Interviewer: The target is a DUF6969 domain-containing protein from Betaproteobacteria, possibly just one domain of it: MRLPLRGLSDAELLRTHRAAKDSLDSFGRAIRRHGSLIQSWVAGADVVALDHYPDGGVVDRRRGSQFFYHSHRAADAEHGHLHLFWHATRSGRRRRLGTPGRPGQSDWTRTAPSHLIAIGLDARGLPVSLFSVNHWVADGHWFDADTTLGMVRRFELQGSDGHADSCRWVTAFVRLYEPVIERVLRARDRRIASQPCPVAALEDRRIEVVSMARLDWLADLARIDDELKRRGLEPVTCPSPRSHGRPTDRPRT

The starting binder is a nanobody: QVQLVETGGGLVQPGGSLRLSCTASGFTSYMALLHWVRQAPGKGLEWLSGIIGAPDVPFYADSVKGRFTISRDNAKNTLYLQMNSLQPDDTAVYFCAKMYSLDVSEDDGYWGQGTQVTVSS

Backbone model:
């Protein structure tokens, strides 16, 4: 599935380009620093299939956003995938997370977060799919597509524990692919609603992946660049402070 | 309109090296996805390498990893392929392409005319 560009306004296209640039820049930094996005999460450990990487996942407690990586041993096209989550109240509002084990704080570890979307990755860490999973797979509160998409639009991660580049990448990737995520979530709800008993279908173990879109991230980056040029648009850039700085002011350390 | 012109092909002995160049016009910045592809006599198209980003993010087919190096100079609008340890089965027409995916497709991009590389004693 190609990222839809034709229906975007010029402003929407420029925002799409900013997300695309952020995803590429953060991916490139992760490669230089860690060898790959996957290596940034597994940190040289012996990878065990279905375990969560990094240990405990990546959690932004202030924003209630979370993801983890796991790998598969099956001979399929993707090497593993990310699961993205958001911590919500029963009404779908953001739940602020306390420090685990502190008295008087809500213990977020007792309530599973709500699953938003999964990102399939190949062995190089390139994204190849977006997919939804059934309720029995990831647990948590089940929300309809509109409510879940509201959480996707608010999803943001700021990482500080050696995961800054992958947090930036996941955030930028979700912003870039919001239109595709919407289609996947609406297809998820249509498929569940089409079952003989939709409530029972959420626990039906024969339905694991509910909806999927295949994608080509690098191709979509190139198409965004071509569309900007076709429209004659120039993205706004901010000069680096070093290009205007004082070379003689550099500290000695 | 994107135009691509390959140069640097020729005859080389086994174990030798060549550097291919591709001069581009009409393509844009670091977000353009650029590739090297070859077609050996009587064979289909074989994707070799791709590049995107600033700084460069290169990709290689397993068959050429370690022997070939892709690079580019955005200021000169030029894509390079450094080929080392060449063997007779590297004999092919080499194309540069601006394609939208790592999968080879004639309907999905712009192609140069190709340059012949012949590896023979």
């Amino acid at each position: 599935m190609r990222l839809p560009l034709r229906g975007l306004s010029d402003a929407e296209l420029l925002r799409t380009h900013r997300a695309a640039k952020d995803s590429l820049d953060s991916f490139g930094r992760a490669i230089r620093r860690h060898g790959s996005l996957i290596q940034s999460w597994v940190a040289g450990a012996d990878v065990v299939a279905l375990d969560h990487y990094p240990d405990g996942g990546v959690v932004d407690r202030r924003r209630g956003s979370q993801f983890f990586y796991h790998s598969h041993r099956a001979a399929d096209a993707e090497h593993g995938h990310l699961h993205l989550f958001w911590h919500a109240t029963r009404s779908g509002r953001r739940r602020r997370l306390g420090t685990p084990g502190r008295p008087g704080q809500s213990d977020w570890t007792r309530t599973a977060p709500s699953h938003l979307i999964a990102i399939g990755l190949d062995a190089r860490g390139l994204p190849v799919s977006l997919f939804s999973v059934n309720h029995w797979v990831a647990d948590g509160h089940w929300f309809d597509a509109d409510t879940t998409l509201g959480m996707v639009r608010r999803f943001e991660l700021q990482g500080s524990d050696g995961h800054a580049d992958s947090c930036r990448w996941v955030t930028a990737f979700v912003r870039l692919y919001e239109p595709v995520i919407e289609r996947v979530l609406r297809a998820r709800d249509r498929r569940i609603a089409s079952q003989p008993c939709p409530v029972a279908a959420l626990e039906d173990r024969r339905i694991e992946v509910v909806s999927m879109a295949r994608l080509d991230w690098l191709a979509d980056l190139a198409r965004i660049d071509d569309e900007l040029k076709r429209r004659g648009l120039e993205p706004v850039t901010c000069p680096s402070p070093r290009s205007h700085g004082r070379p003689t002011d550099r500290p000695r350390t | 309109q994107v135009q691509l012109v390959e140069t640097g092909g020729g005859l080389v002995q086994p174990g030798g090296s060549l550097r291919l160049s591709c001069t581009a016009s009409g393509f844009t910045s670091y977000m353009a996805l650029l590739h090297w592809v070859r077609q050996a006599p009587g064979k289909g198209l074989e994707w070799l390498s791709g590049i995107i980003g600033a700084p460069d993010v290169p990709f290689y087919a397993d068959s050429v990893k370690g022997r070939f190096t892709i690079s580019r100079d955005n200021a000169k609008n030029t894509l390079y392929l450094q080929m080392n340890s060449l063997q007779p089965d590297d004999t092919a027409v080499y194309f540069c392409a601006k394609m939208y995916s790592l999968d080879v497709s004639e309907d999905d991009g712009y192609w140069g005319q190709g340059t012949q590389v012949t590896v023979s004693s």

Where do they meet?

Designer: At a mostly helical site formed by target residues 17–32 and 216–229, plus loop residues Arg124 and Leu126. Numbering is sequential along each chain, with no antibody scheme. All structures and binding effects here are computed rather than measured.

Interviewer: We compare each candidate with the reference, the best design so far. In the binder's CDR2 loop, Pro55 rests against target Arg32. Does Pro55Gln leave binding intact?

Designer: No, it severely impairs predicted binding, and no reliable pose emerges. Proline's rigid ring may hold the loop in shape.

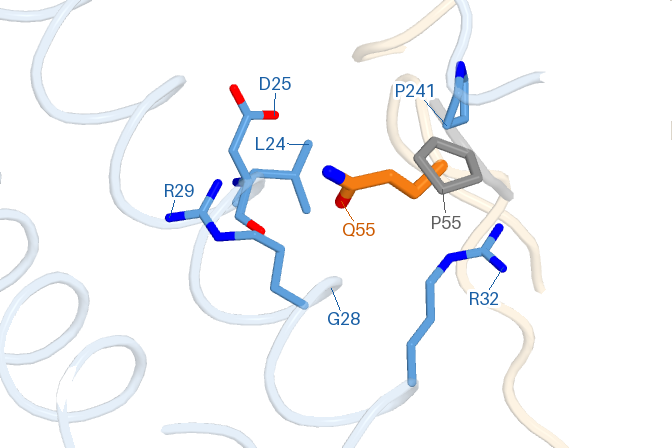
Pro55Gln near target Gly28, Arg29 and Arg32, with the old side chain gray, the new one orange and target residues blue. Only one of the repeated predictions is pictured each time, with dashes for its possible hydrogen bonds; only those that persist from model to model count as bonds in the text.

Interviewer: CDR3's Tyr100 lies against target Ala219, Ala222, Arg223 and Asp226, hydrogen-bonding to Asp226 and, backbone to backbone, to Ala219. How does Tyr100Ile fare?

Designer: Predicted binding is greatly impaired, with no dependable placement. Isoleucine probably cannot replace the broad ring and its hydroxyl.

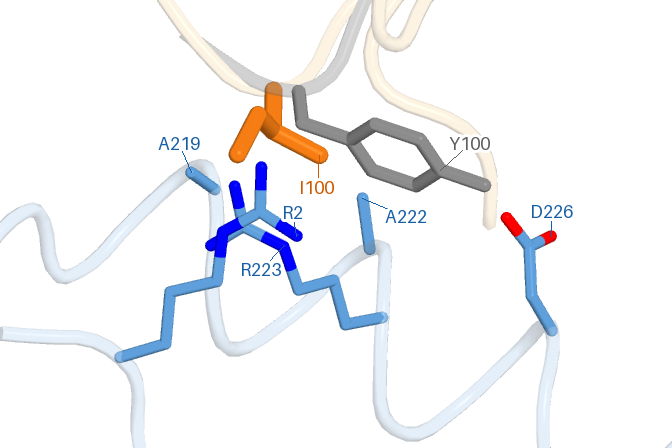
Tyr100Ile overlaid on the reference pose, near target Ala219, Ala222, Arg223 and Asp226.

Interviewer: CDR2's Phe59 contacts target Leu126 and Leu218. Does Phe59Tyr bind more tightly than the reference?

Designer: No, modelled binding is far weaker and the pose uncertain. The added hydroxyl may be costly to bury beside leucines.

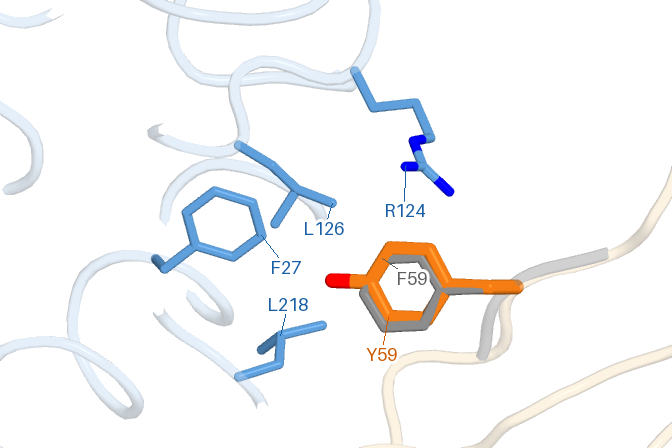
Phe59Tyr overlaid on the reference pose, near target Arg124, Leu126 and Leu218.

Interviewer: CDR1's Leu33 touches target Leu218, while CDR2's Ile52 touches Leu24, Leu218 and Leu221, and Pro55 meets Arg32. Does binding survive Leu33Tyr/Ile52Ser/Pro55Ser?

Designer: It is predicted to suffer badly, with no convincing pose. Serine at 52 could leave the leucines uncovered, but no single swap can be blamed.

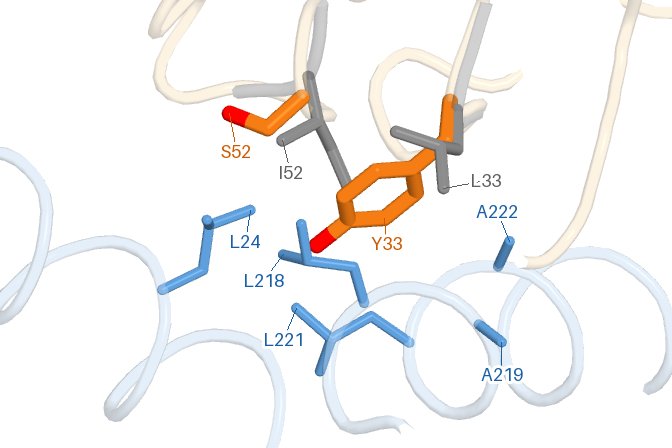
Leu33Tyr/Ile52Ser overlaid on the reference pose, near target Leu24, Leu218 and Leu221.

Interviewer: CDR2's Ala54 grazes target Asp25. What is the outcome of Ala54His?

Designer: Heavily impaired binding in the prediction, and no settled placement. There may be too little room for a ring.

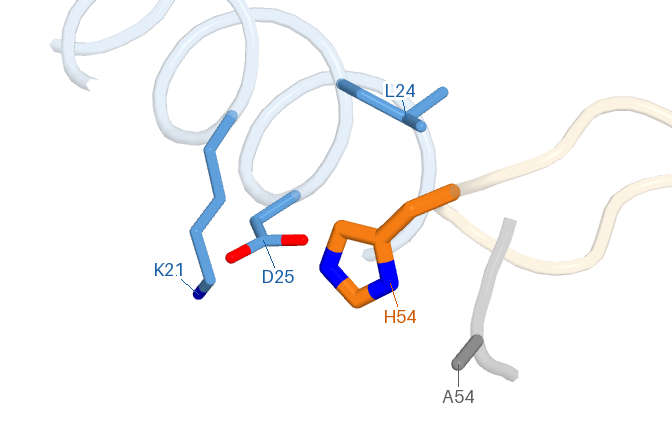
Ala54His overlaid on the reference pose, near target Lys21, Leu24 and Asp25.

Interviewer: CDR1's Thr28 brushes target Lys229, while binder Ile52 covers the leucines and Tyr100 bonds to Asp226. Is Thr28Lys/Ile52Tyr/Tyr100Met tighter?

Designer: No, computed binding is much weaker, without a trustworthy pose. Charge repulsion, crowding at 52 or losing tyrosine at 100 could each contribute.

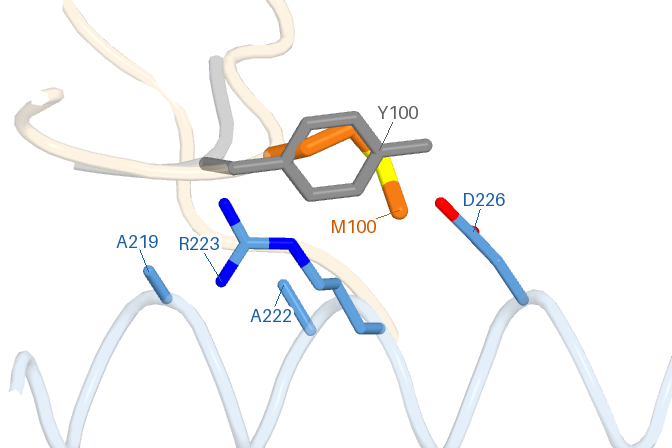
Tyr100Met overlaid on the reference pose, near target Ala219, Ala222, Arg223 and Asp226.

Interviewer: CDR2's Pro58 makes no lasting target contact. Does Pro58Ala leave binding intact?

Designer: Yes, and it improves predicted binding, so this candidate becomes the reference. Alanine makes no consistent contact either, so contacts don't explain the gain. Perhaps the backbone settles more easily.

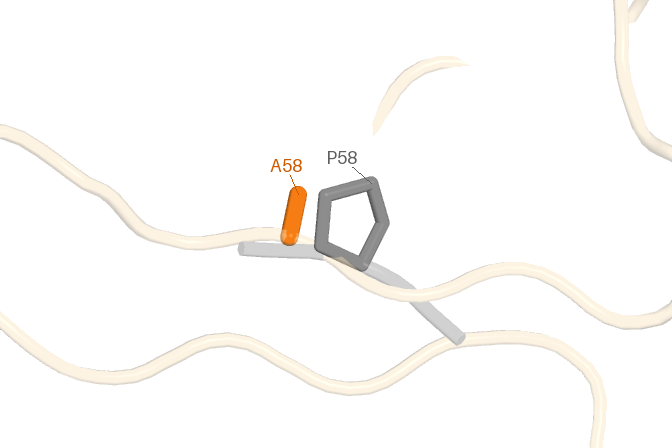
Pro58Ala, with no target residue close enough to draw.

Interviewer: In this reference, CDR1's Tyr30 touches target Lys21, and Met31 touches Ala20, Leu221 and Asp225. CDR3's Leu102 meets target Leu218. How does Tyr30Asp/Met31Ser/Leu102Val fare?

Designer: Modelled binding drops sharply, and the pose is unresolved. All three side chains shrink, probably sacrificing packing, though their effects can't be separated.

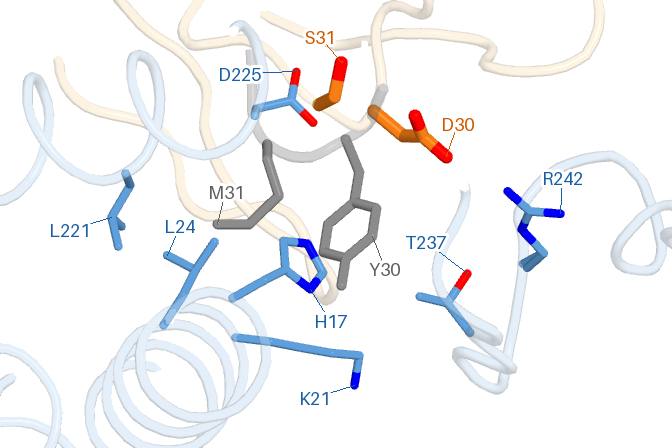
Tyr30Asp/Met31Ser overlaid on the reference pose, near target Lys21, Leu221 and Asp225.

Interviewer: CDR1's Ala32 skims target Asp225. Binder Ile52 now contacts Leu24 and Leu221, and Leu102 contacts Leu218. Does Ala32Asn/Ile52Val/Leu102Phe bind more tightly?

Designer: Yes, it is predicted to, and all three swaps join Ala58 in the reference. Asn32 lightly touches target Ala222, Asp225 and Asp226, Val52 keeps Leu24, and Phe102 keeps Leu218. Binder Met31 also gains target Leu24, and Pro55 gains Arg29. An amide may suit the aspartates while the other swaps preserve hydrophobic packing, but this candidate alone can't assign credit.

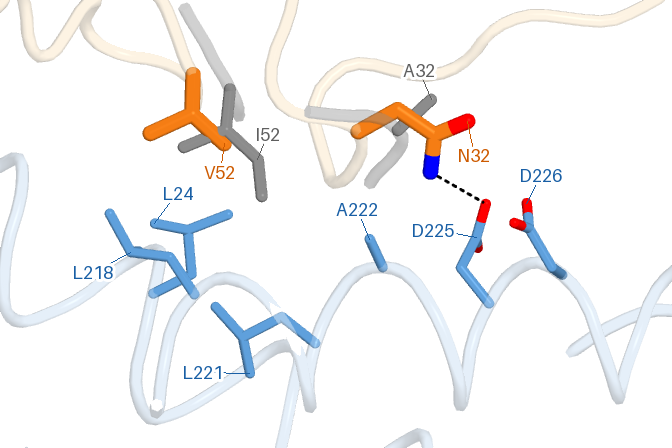
Ala32Asn/Ile52Val near target Leu24, Leu221, Ala222, Asp225 and Asp226.

Interviewer: Binder Asn32 has only those light contacts. Does reverting it alone, Asn32Ala, preserve binding?

Designer: No, predicted binding is greatly impaired. Alanine holds no steady contact, and binder Phe27 loses target Lys229, Met31 loses Lys21, and Tyr30 loses its hydrogen bond to Asp25. Asparagine therefore matters in this background, possibly by organising CDR1.

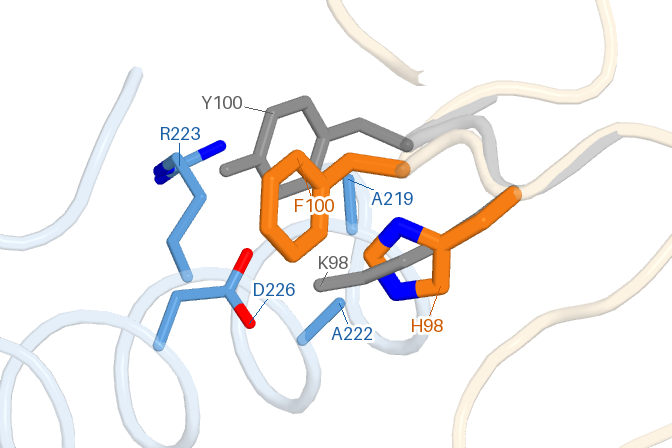
Interviewer: Before that reversion in the series comes a candidate built on the same reference. Binder Ala54 grazes target Asp25, CDR3's Lys98 forms a salt bridge with Asp226, and Tyr100 hydrogen-bonds to it. What about Ala54Lys/Lys98His/Tyr100Phe?

Designer: Computed binding is severely impaired, with no reliable placement. Removing both polar links to Asp226 is a plausible cause, though bulk at 54 may contribute.

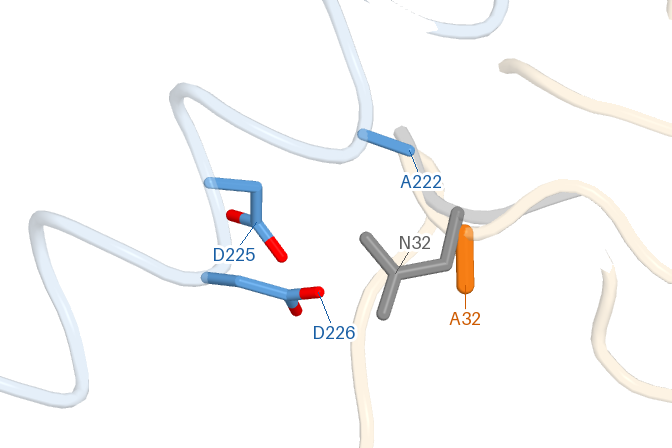
The Asn32Ala reversion near target Ala222, Asp225 and Asp226.

Interviewer: Besides bonding to Asp226, binder Tyr100 still covers target Ala219, Ala222 and Arg223. Is Tyr100Leu tighter?

Designer: No, predicted binding is weaker. Leucine only skims those three residues, and the hydrogen bond is gone. As with isoleucine, hydrophobicity alone seems insufficient.

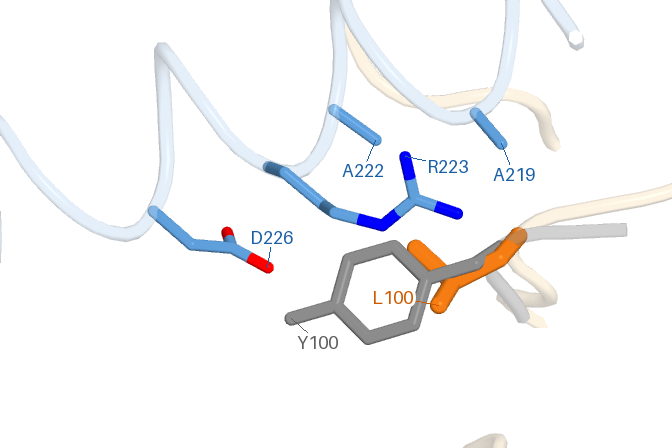
Tyr100Leu near target Ala219, Ala222, Arg223 and Asp226.

Interviewer: Binder Thr28 brushes target Lys229, Ser29 hydrogen-bonds to Asp225, and CDR2's Val57 leans on the target's Phe27. Does Thr28Asn/Ser29Phe/Val57Trp leave binding intact?

Designer: No, the modelled loss is large, and no clear pose remains. Phenylalanine lacks serine's hydroxyl and tryptophan may be too bulky, but neither effect is isolated.

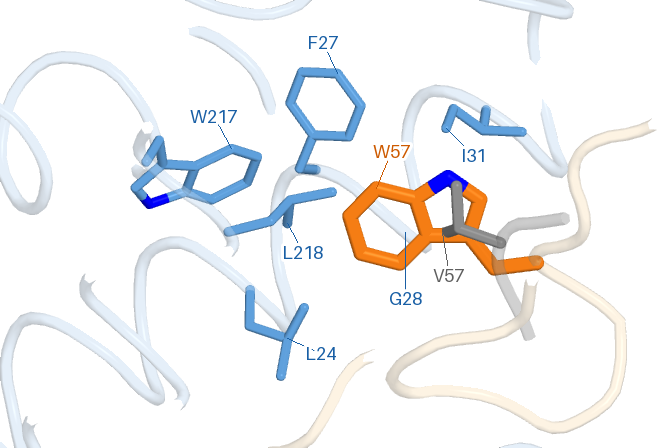
Val57Trp near target Leu24, Phe27, Gly28 and Ile31.

Interviewer: Binder Met31 now nestles among target His17, Ala20, Lys21, Leu24, Leu221 and Asp225. How would you characterise Met31Trp?

Designer: Predicted binding is badly impaired, and the placement is doubtful. Flexible methionine probably fits between the helices where a rigid double ring cannot.

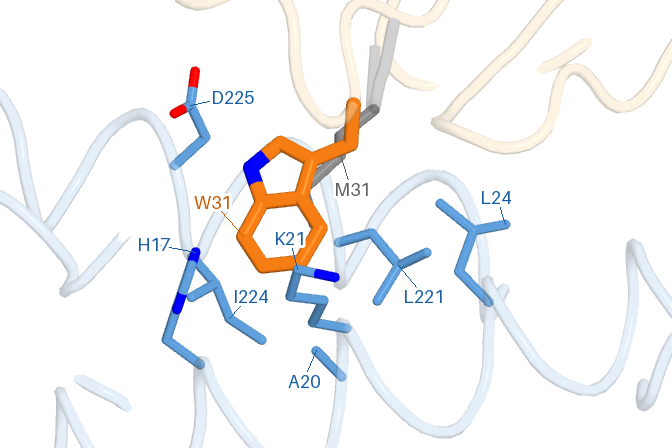
Met31Trp near target His17, Ala20, Lys21, Leu24, Leu221 and Asp225.

Interviewer: Binder Val57 rests on target Phe27. Does Val57Ala bind more tightly?

Designer: No, binding is expected to be far weaker. Alanine still touches that ring, but the pose shifts: binder Phe27 loses target Lys229, Met31 loses Ala20, and Tyr30 loses its bond to Asp25. Valine's bulk may brace the binder's orientation.

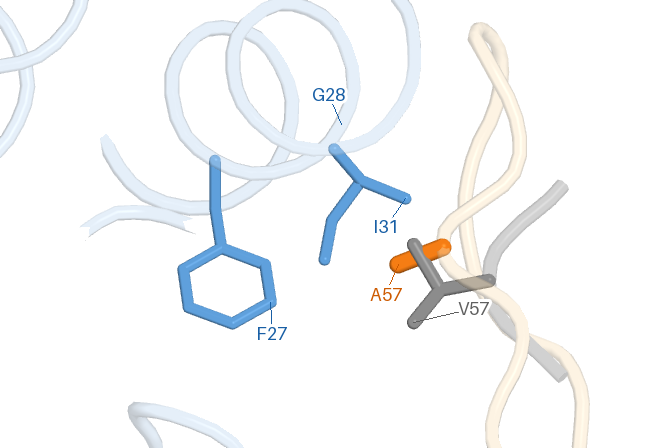
Val57Ala near target Phe27, Gly28 and Ile31.

Interviewer: Which design is best overall?

Designer: Ala32Asn/Ile52Val/Pro58Ala/Leu102Phe, predicted to bind far better than the start, with moderate confidence in its interface: QVQLVETGGGLVQPGGSLRLSCTASGFTSYMNLLHWVRQAPGKGLEWLSGIVGAPDVAFYADSVKGRFTISRDNAKNTLYLQMNSLQPDDTAVYFCAKMYSFDVSEDDGYWGQGTQVTVSS

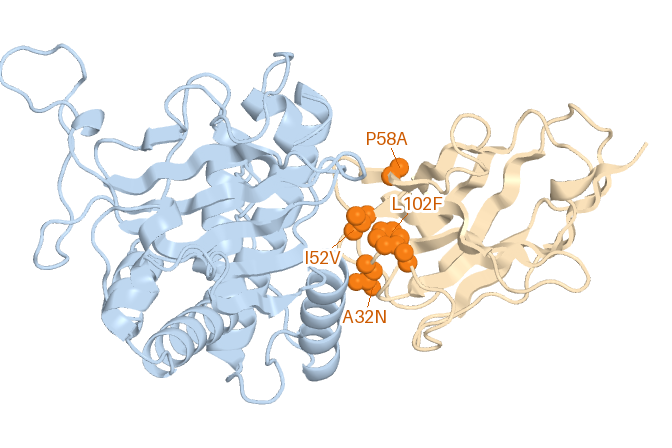
The final complex, with the target pale blue, the binder pale orange and side chains that differ from the start as orange spheres.

Interviewer: What does this target want from a binder?

Designer: The predictions favor closely fitted hydrophobic side chains: flexible Met31 between the helices, Val52 on target Leu24, Val57 on target Phe27, and Phe59 and Phe102 on target Leu218. Binder Pro55 lies along target Gly28, Arg29 and Arg32.

They also favor polar partners for the target's aspartates: Tyr30 for Asp25, Ser29 for Asp225, and Lys98 and Tyr100 for Asp226. Binder Asn32 and Ala58 help despite little or no direct contact.

On the binder, they argue against aliphatic replacements for Tyr100, a hydroxyl on Phe59, bulky rings at 31 or 54, glutamine at 55, and trimming Asn32 or Val57 to alanine.